Client: Which surface of this Eubacteriales response regulator transcription factor does the antibody Fv cover?

The target: MKIDVYKHSVVKEGKELNLTNKEFEILKLLASNLGRVFSKEQIYNQVWEEPYYGEENVINVHMKRLRNKLSDDKSDFQYIRTLWGIGYKMEEK

The starting Fv: VH: EVQLEESGPELVRPGTSVKISCKASGYTFDEYLIGWVKQRPGHGFEWIGDIDIDYGQATNNEKFRGKAILTADTSSSTAYMQLSSLTSEDSAVYFCARDEVSGTGTMYWGQGTSVTVSS VL: DIVLTQAAFSNPVTLGASASISCRSSKSILIINGKSLFYWYLQKPGQSPQLLIYQASNRFSGAPDRFSGSGSGTDFTLRISRVEAEDVGVYYCAQNSGELITFGGGTKLEIK

Modelled complex:
């Protein structure tokens, strides 16, 4: 998977992924910090650049959409892991 | 209101398998994890593992690899735990739980399923 | 694995008195975003666990305000002011290391 920060584009296996701006920024945050765990609050604060008031739907919805676009066919490889009671991380590959 | 309803008590023989269900309601099922916990008298709680409903991906405590298989069916909003090769050590109360993925702890629990393995 | 150690019984307390329950961790508790991933649960007889305290010191909104948590690193304390009959049960500490969740053995609160 190739992430072009300048063009705001993502290419996976020769196919460009159609990410919204927020989906791209979440991916950029996680992919720039492989193996680092980010809570929902940390993701929201850095991507929305405003205080997080516990709006669970915002992060859940965006994360679900992003993960679906990254794993169209539910392949053996999972890019973003959810850690119980903590948050999200992108695995080193 | 978020609710987790587990299947009823099980009385089973050693060497067999049992499958416990956890039916979720009051929220969007595939947006949260479901976790499983074992409680034996005198042994407290042991974390079994969790399943990411969205990916269908389970993460098990190493002590329960090969013992517990975690699955989910999004069409029925139900998570499952199958325990195999049952022994008396598997006699316990088993809880399912939901997580917010937020550090706020586990506020939603099933009522518990008693499994009794009798020889 | 991180081992959490609790005494099996509290000293019996009279109604209205204060009680304290201690939990010691074999390792420093994981901190995420400045918060310890450390929790207190109450299990009343025949019931599921109830969350009381999260992140070491934050009271869950469903828990009575007489419960408070404190501590950091390896030593944590649950404090109950004005103990009531409904507080009878077993109190468990718990931690999340990011790899595994572990629980203390539980402390039974008794009213004399």
């Amino acid at each position: 998977m190739k992430i072009d920060v300048y063009k705001h584009s993502v290419v996976k296996e020769g196919k460009e992924l159609n990410l919204t701006n927020k989906e791209f920024e979440i991916l950029k945050l996680l992919a720039s910090n492989l193996g680092r765990v980010f809570s929902k609050e940390q993701i929201y604060n850095q991507v929305w650049e405003e205080p997080y008031y516990g709006e669970e739907n915002v992060i859940n919805v965006h994360m679900k959409r992003l993960r679906n676009k990254l794993s169209d066919d539910k392949s053996d490889f999972q890019y973003i892991r959810t850690l119980w009671g903590i948050g999200y991380k992108m695995e080193e590959k | 209101e978020v609710q987790l309803e587990e299947s009823g008590p099980e009385l089973v023989r050693p060497g067999t398998s049992v499958k416990i269900s956890c039916k979720a309601s009051g929220y969007t099922f595939d947006e949260y994890l479901i976790g499983w916990v074992k409680q034996r008298p005198g042994h407290g709680f042991e974390w079994i593992g969790d399943i990411d409903i969205d990916y269908g991906q389970a993460t098990n405590n190493e002590k329960f690899r090969g013992k517990a298989i975690l699955t989910a069916d999004t069409s029925s909003s139900t998570a499952y735990m199958q325990l195999s090769s049952l022994t008396s050590e598997d006699s316990a109360v088993y809880f399912c739980a939901r997580d917010e993925v937020s550090g706020t702890g586990t506020m939603y629990w099933g009522q518990g399923t008693s499994v009794t393995v009798s020889s | 694995d991180i081992v959490l150690t609790q005494a099996a019984f509290s000293n019996p307390v009279t109604l209205g008195a204060s009680a304290s329950i201690s939990c010691r961790s074999s390792k420093s508790i994981l901190i995420i975003n400045g918060k310890s991933l450390f929790y207190w649960y109450l299990q009343k007889p025949g019931q599921s666990p109830q969350l009381l305290i999260y992140q070491a010191s934050n009271r869950f909104s469903g828990a009575p305000d007489r419960f408070s948590g404190s501590g950091s690193g390896t030593d944590f304390t649950l404090r109950i002011s004005r103990v009531e009959a409904e507080d009878v049960g077993v109190y468990y500490c718990a931690q999340n290391s990011g790899e595994l969740i572990t629980f203390g053995g539980g402390t039974k609160l008794e009213i004399k």

Consultant: It covers a loop carrying target W84 and G85, the adjoining strands with T82 and I86, and helices bearing K40, E41, K64 and R67. Numbering runs sequentially along each chain. All structures and binding outcomes here are computed, not measured.

Client: What comes of heavy-chain A58->T, G103->P and T104->S?

Consultant: Computed binding goes up, making this the running best. In CDR-H3, proline lacks an amide hydrogen and gives up glycine's backbone hydrogen bond to target G85. Positions 58 and 104 make no steady contact, but heavy-chain E31 and Q57 newly reach target N60 and R81. The loops may settle differently, though no single mutation can be credited.

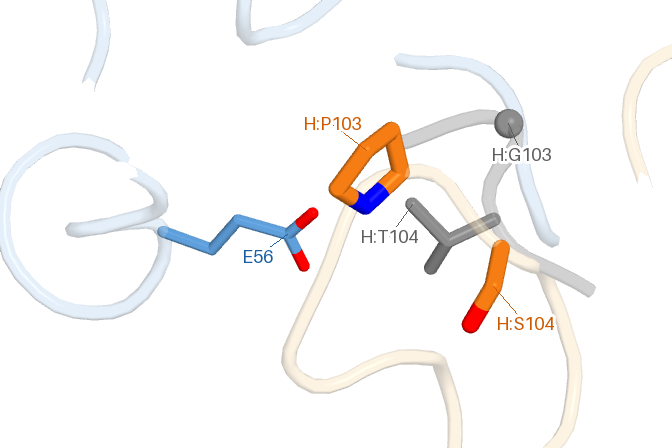
Heavy-chain G103->P and T104->S near target E56, with the old binder overlaid on the new pose: old side chains gray, new orange, target blue. These views use one predicted model apiece and draw its polar contacts as dashes; some don't hold up in repeat predictions, and the text doesn't count them.

Client: And heavy-chain D54->E with light-chain N33->D and G98->L?

Consultant: Predicted affinity decreases. Heavy-chain 54 loosens against target K64. Light-chain D33 hydrogen-bonds to target S39 but brings negative charge near E41. The new leucine lies against target I86 while light-chain N96 loses that contact, suggesting crowding.

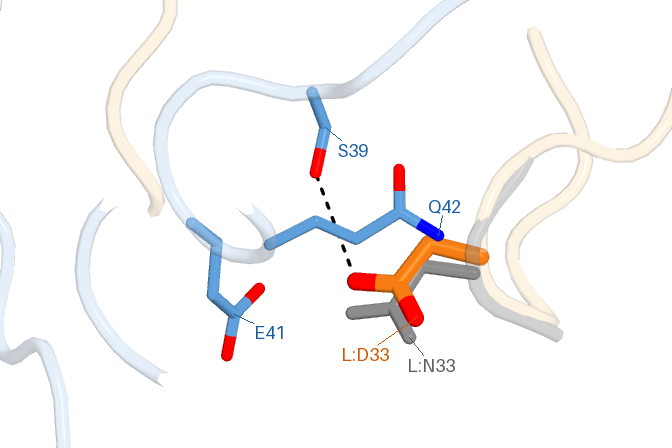
Light-chain N33->D with target S39, E41 and Q42.

Client: What about heavy-chain D99->G with light-chain I29->V and G98->L?

Consultant: This is expected to be a much weaker binder, with no reliable pose. Heavy-chain D99 rests against target W84 and hydrogen-bonds to the G85 backbone. Glycine has no side chain for either job, but the cause remains uncertain.

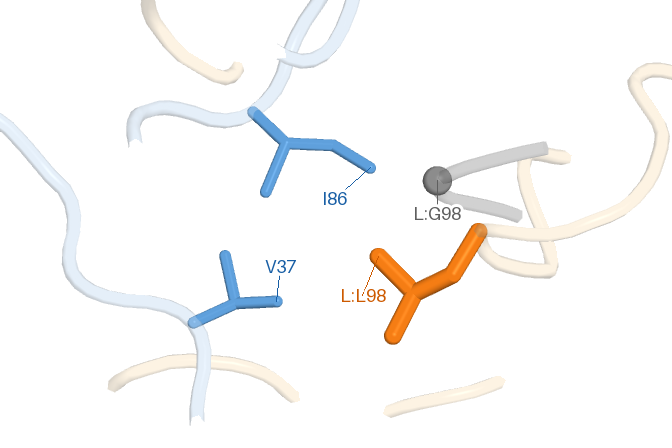
Light-chain G98->L with target V37 and I86.

Client: Suppose we take heavy-chain Y32->F, L33->F and I34->L, plus light-chain I32->L?

Consultant: Computed binding drops sharply. Without its hydroxyl, heavy-chain 32 loses a hydrogen bond to target N57, and light-chain 32 only grazes V37 and I86, which it previously lay against. Heavy-chain F33 adds target Y88 to T82 and W84, but extra contact does not rescue the set.

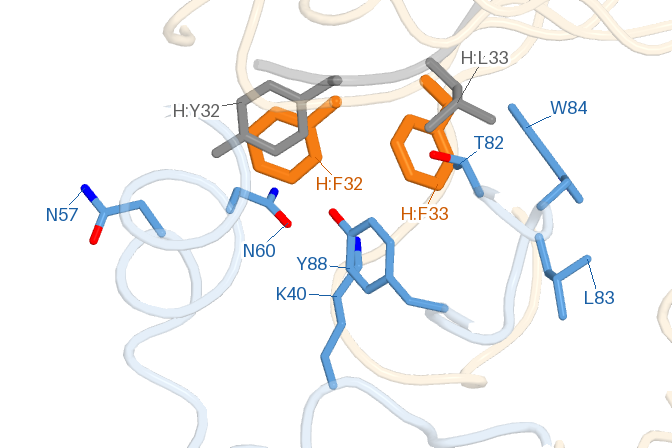
Heavy-chain L33->F and Y32->F with target N57, N60, T82, W84 and Y88.

Client: How do heavy-chain Y32->L and Y55->W fare with light-chain L37->R?

Consultant: They are predicted to be strongly deleterious. The bond to target N57 goes again. In CDR-H2, tryptophan keeps target R67 but loses tyrosine's hydrogen bonds to S71 and Q78, and heavy-chain D52 releases T82. The arginine bonds to target G85's backbone, perhaps at the price of burying charge beside I86.

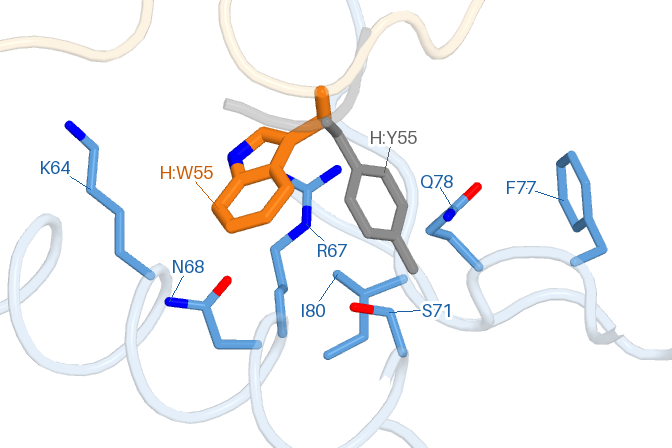
Heavy-chain Y55->W with target R67, N68, S71 and Q78.

Client: Consider heavy-chain L33->Y, D50->L and T106->I with light-chain I32->T.

Consultant: Predicted affinity falls steeply, and no trustworthy pose emerges. Heavy-chain L33 and D50 both border target W84, so reshaping them may spoil its pocket. Threonine also offers less hydrophobic surface to target V37 and I86.

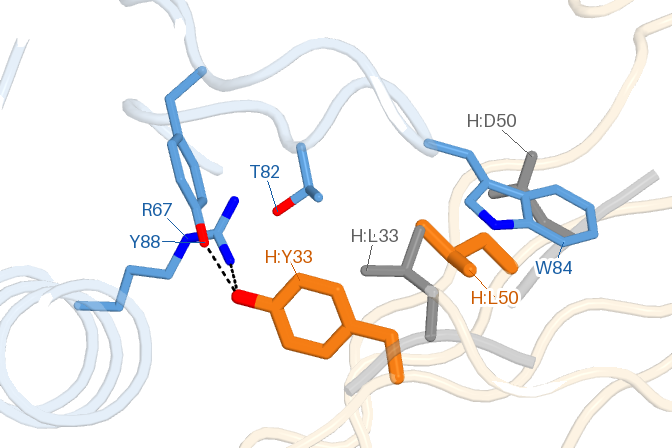
Heavy-chain L33->Y and D50->L with target R67, T82, W84 and Y88.

Client: What of heavy-chain D30->T and D54->E with light-chain N33->D and E99->G?

Consultant: This candidate is expected to be a stronger binder and becomes the running best. The salt bridge to target K64 passes from heavy-chain 30 to the longer E54. Light-chain D33 bonds to target S39, G99 brushes W84, and CDR-H3 gains contacts with K40 and T82. Both D54->E and N33->D also appear in a losing candidate, so their companions evidently matter.

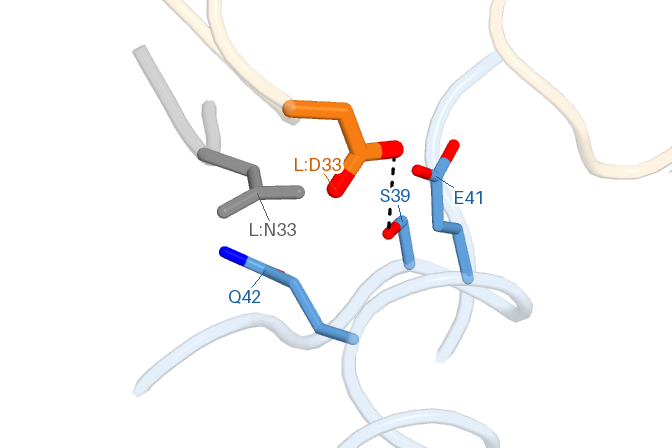
Light-chain N33->D beside target S39, E41 and Q42.

Client: And heavy-chain E54->D, D99->A and S102->D with light-chain I101->L?

Consultant: Computed binding goes down. The shorter D54 loses the bridge to target K64, and A99 keeps W84 but cannot make aspartate's bond to G85. D102 pairs with target K40, yet repulsion from nearby E56 may offset that. New CDR-H3 backbone bonds to target G85 and I86 are not enough.

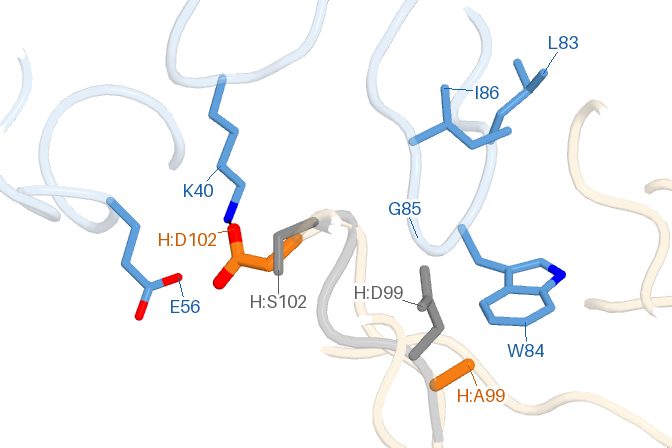
Heavy-chain S102->D and D99->A with target K40, E56, W84 and G85.

Client: How about heavy-chain G35->L, E54->Y and S102->I?

Consultant: Predicted affinity decreases greatly, and the pose is unresolved. Tyrosine cannot form the salt bridge to target K64, and leucine may crowd W84, which glycine only skims.

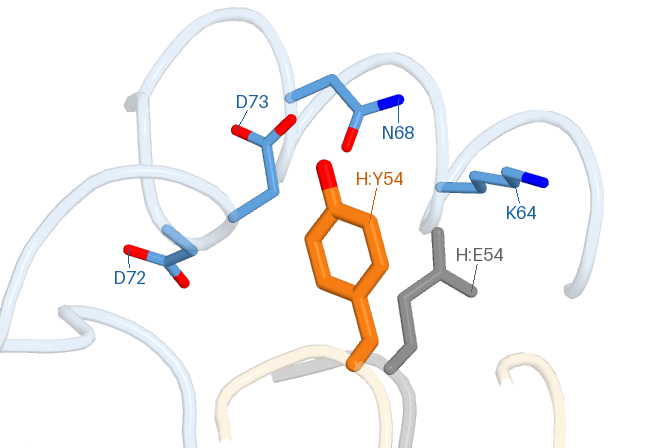
Heavy-chain E54->Y, overlaid on the earlier pose, with target K64, N68, D72 and D73.

Client: What happens with heavy-chain Y55->W and D99->N plus light-chain G98->N?

Consultant: The combination is predicted to be deleterious. Tryptophan holds target R67 and Q78 but trades D72 and D73 for K64. N99 keeps target W84 without the G85 bond, while heavy-chain E100 loses its bond to K40 and sits near the like-charged E56. Light-chain 98 still makes only glancing contact.

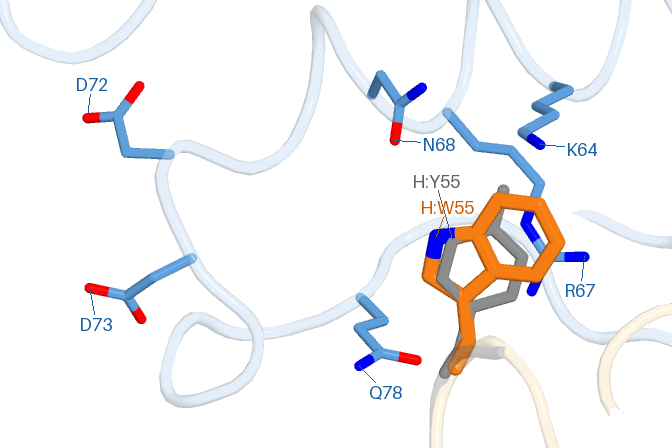
Heavy-chain Y55->W with target K64, R67, D72, D73 and Q78.

Client: And heavy-chain I34->Y, G35->W, Y55->H and P103->Q?

Consultant: Expect a far weaker binder, with no dependable pose. Two large rings replace residues at the edge of target W84 and plausibly overfill the space. Histidine also offers target R67 a smaller face than tyrosine does.

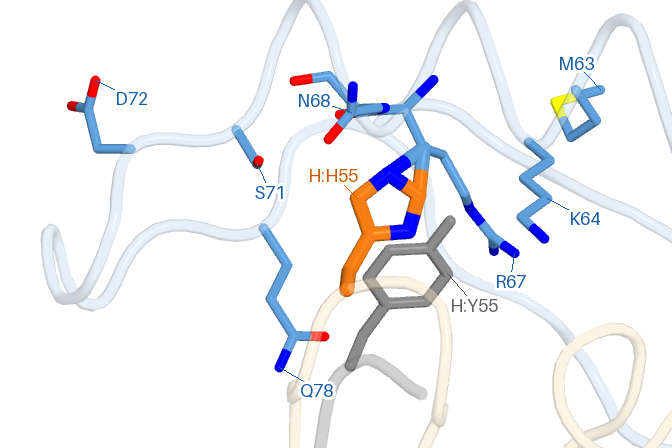
Heavy-chain Y55->H with target K64, R67, D72 and Q78.

Client: What about heavy-chain E54->D and D99->L with light-chain G98->L?

Consultant: Computed binding goes down a long way. D54 retains the bridge to target K64. L99 meets target W84 without the G85 bond, and CDR-H3 gains backbone bonds as heavy-chain L33 and D50 leave W84. These contacts do not explain so large a loss, though every candidate replacing light-chain G98 has fared worse.

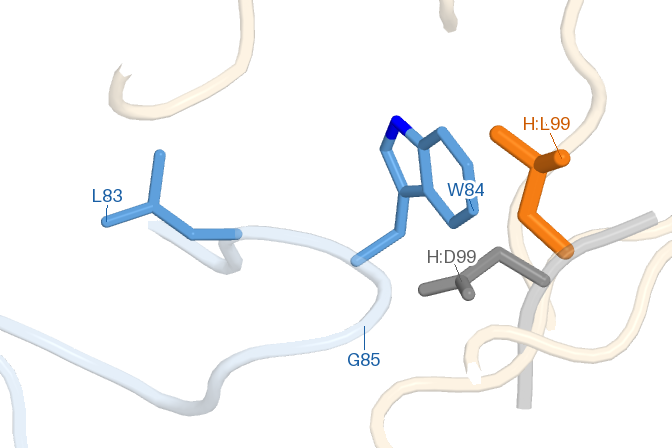
Heavy-chain D99->L with target L83, W84 and G85.

Client: Take heavy-chain Q57->G with light-chain D33->Q and G99->A.

Consultant: These are predicted to be highly deleterious. Light-chain Q33 keeps the bond to target S39 and removes the like charge beside E41, which looks helpful. However, heavy-chain 57 loses target R81, light-chain 99 withdraws from W84 and I86, and CDR-H3 gives up a K40 bond and its T82 contact.

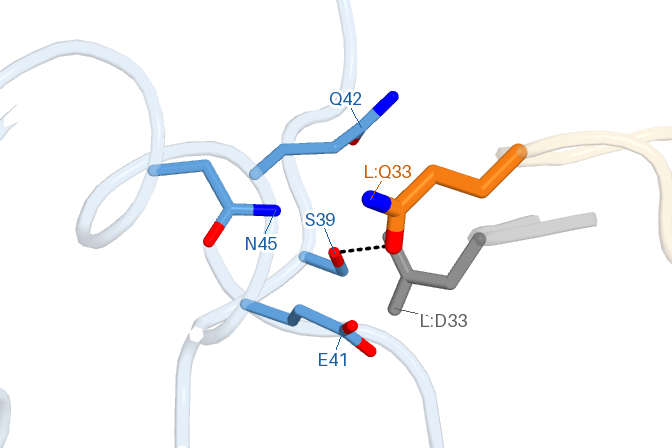
Light-chain D33->Q with target S39, E41, Q42 and N45.

Client: What of heavy-chain G35->S and S102->E with light-chain G99->S?

Consultant: Predicted affinity decreases markedly, without a credible pose. Both glycines lie beside target W84, where even serine may be too large, and glutamate could repel target E56.

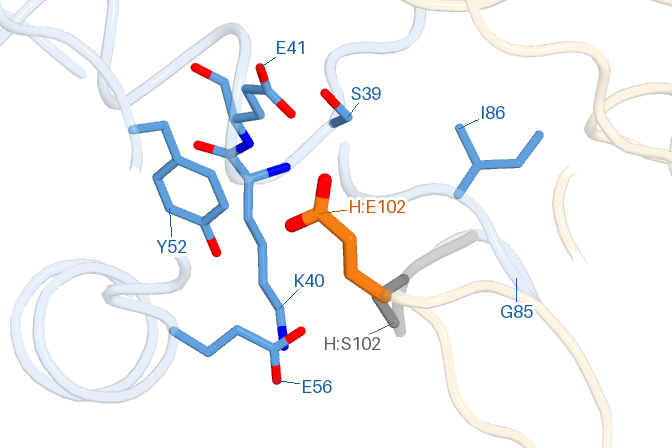
Heavy-chain S102->E, overlaid on the earlier pose, with target K40, E56, G85 and I86.

Client: And heavy-chain D99->L with light-chain F60->A and I101->S?

Consultant: Computed binding goes up, giving a new running best. Leucine provides a nonpolar neighbor for target W84, and although aspartate's G85 bond goes, heavy-chain E100 and V101 bond backbone to backbone with G85 and I86. Light-chain 101 recedes from W84, and 60 makes no steady contact. Leucine and similar bonds also appear in a losing candidate, so perhaps the smaller serine makes room, or keeping heavy-chain E54 and light-chain G98 matters.

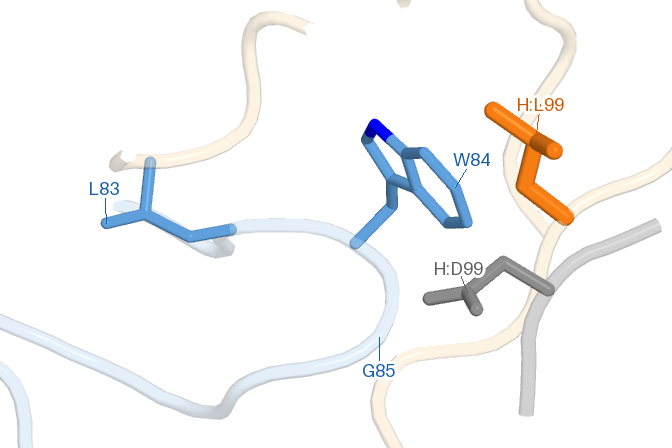
Heavy-chain D99->L beside target L83, W84 and G85.

Client: Which design is best overall?

Consultant: That one. It carries all three successful sets of mutations, has a confidently modelled interface, and is expected to be a much stronger binder than the start.

Its sequence: VH: EVQLEESGPELVRPGTSVKISCKASGYTFTEYLIGWVKQRPGHGFEWIGDIDIEYGQTTNNEKFRGKAILTADTSSSTAYMQLSSLTSEDSAVYFCARLEVSPSGTMYWGQGTSVTVSS VL: DIVLTQAAFSNPVTLGASASISCRSSKSILIIDGKSLFYWYLQKPGQSPQLLIYQASNRASGAPDRFSGSGSGTDFTLRISRVEAEDVGVYYCAQNSGGLSTFGGGTKLEIK

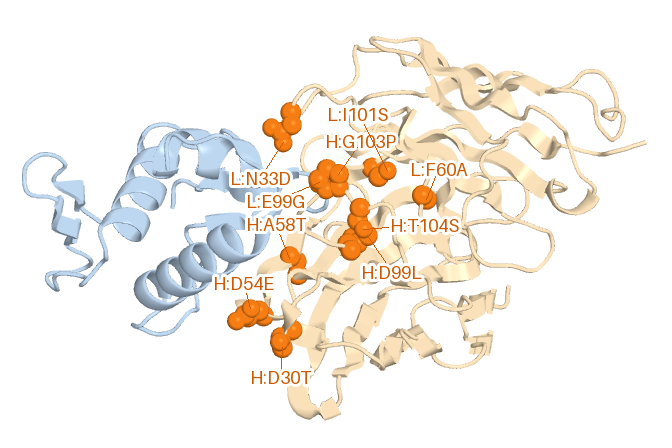
The whole final complex, target pale blue and binder pale orange, with side chains that differ from the start as orange spheres.

Client: So what does this target want?

Consultant: The predictions favor enclosing target W84 with aromatic and aliphatic side chains: heavy-chain W47, L99 and M107, and light-chain Y39. Target I86 suits light-chain I32 and L37, while light-chain N96 and the CDR-H3 backbone supply hydrogen bonds along W84 to I86. Target R67 and K64 pair with acidic heavy-chain D52 and E54, with Y55 lying against R67.

They also favor keeping glycine at heavy-chain 35 and light-chain 98 and 99, and avoiding rings at heavy-chain 33, replacements for heavy-chain Y32 or Y55, and acids at heavy-chain 102 near target E56. Since mutations always come in groups, these preferences remain inferences.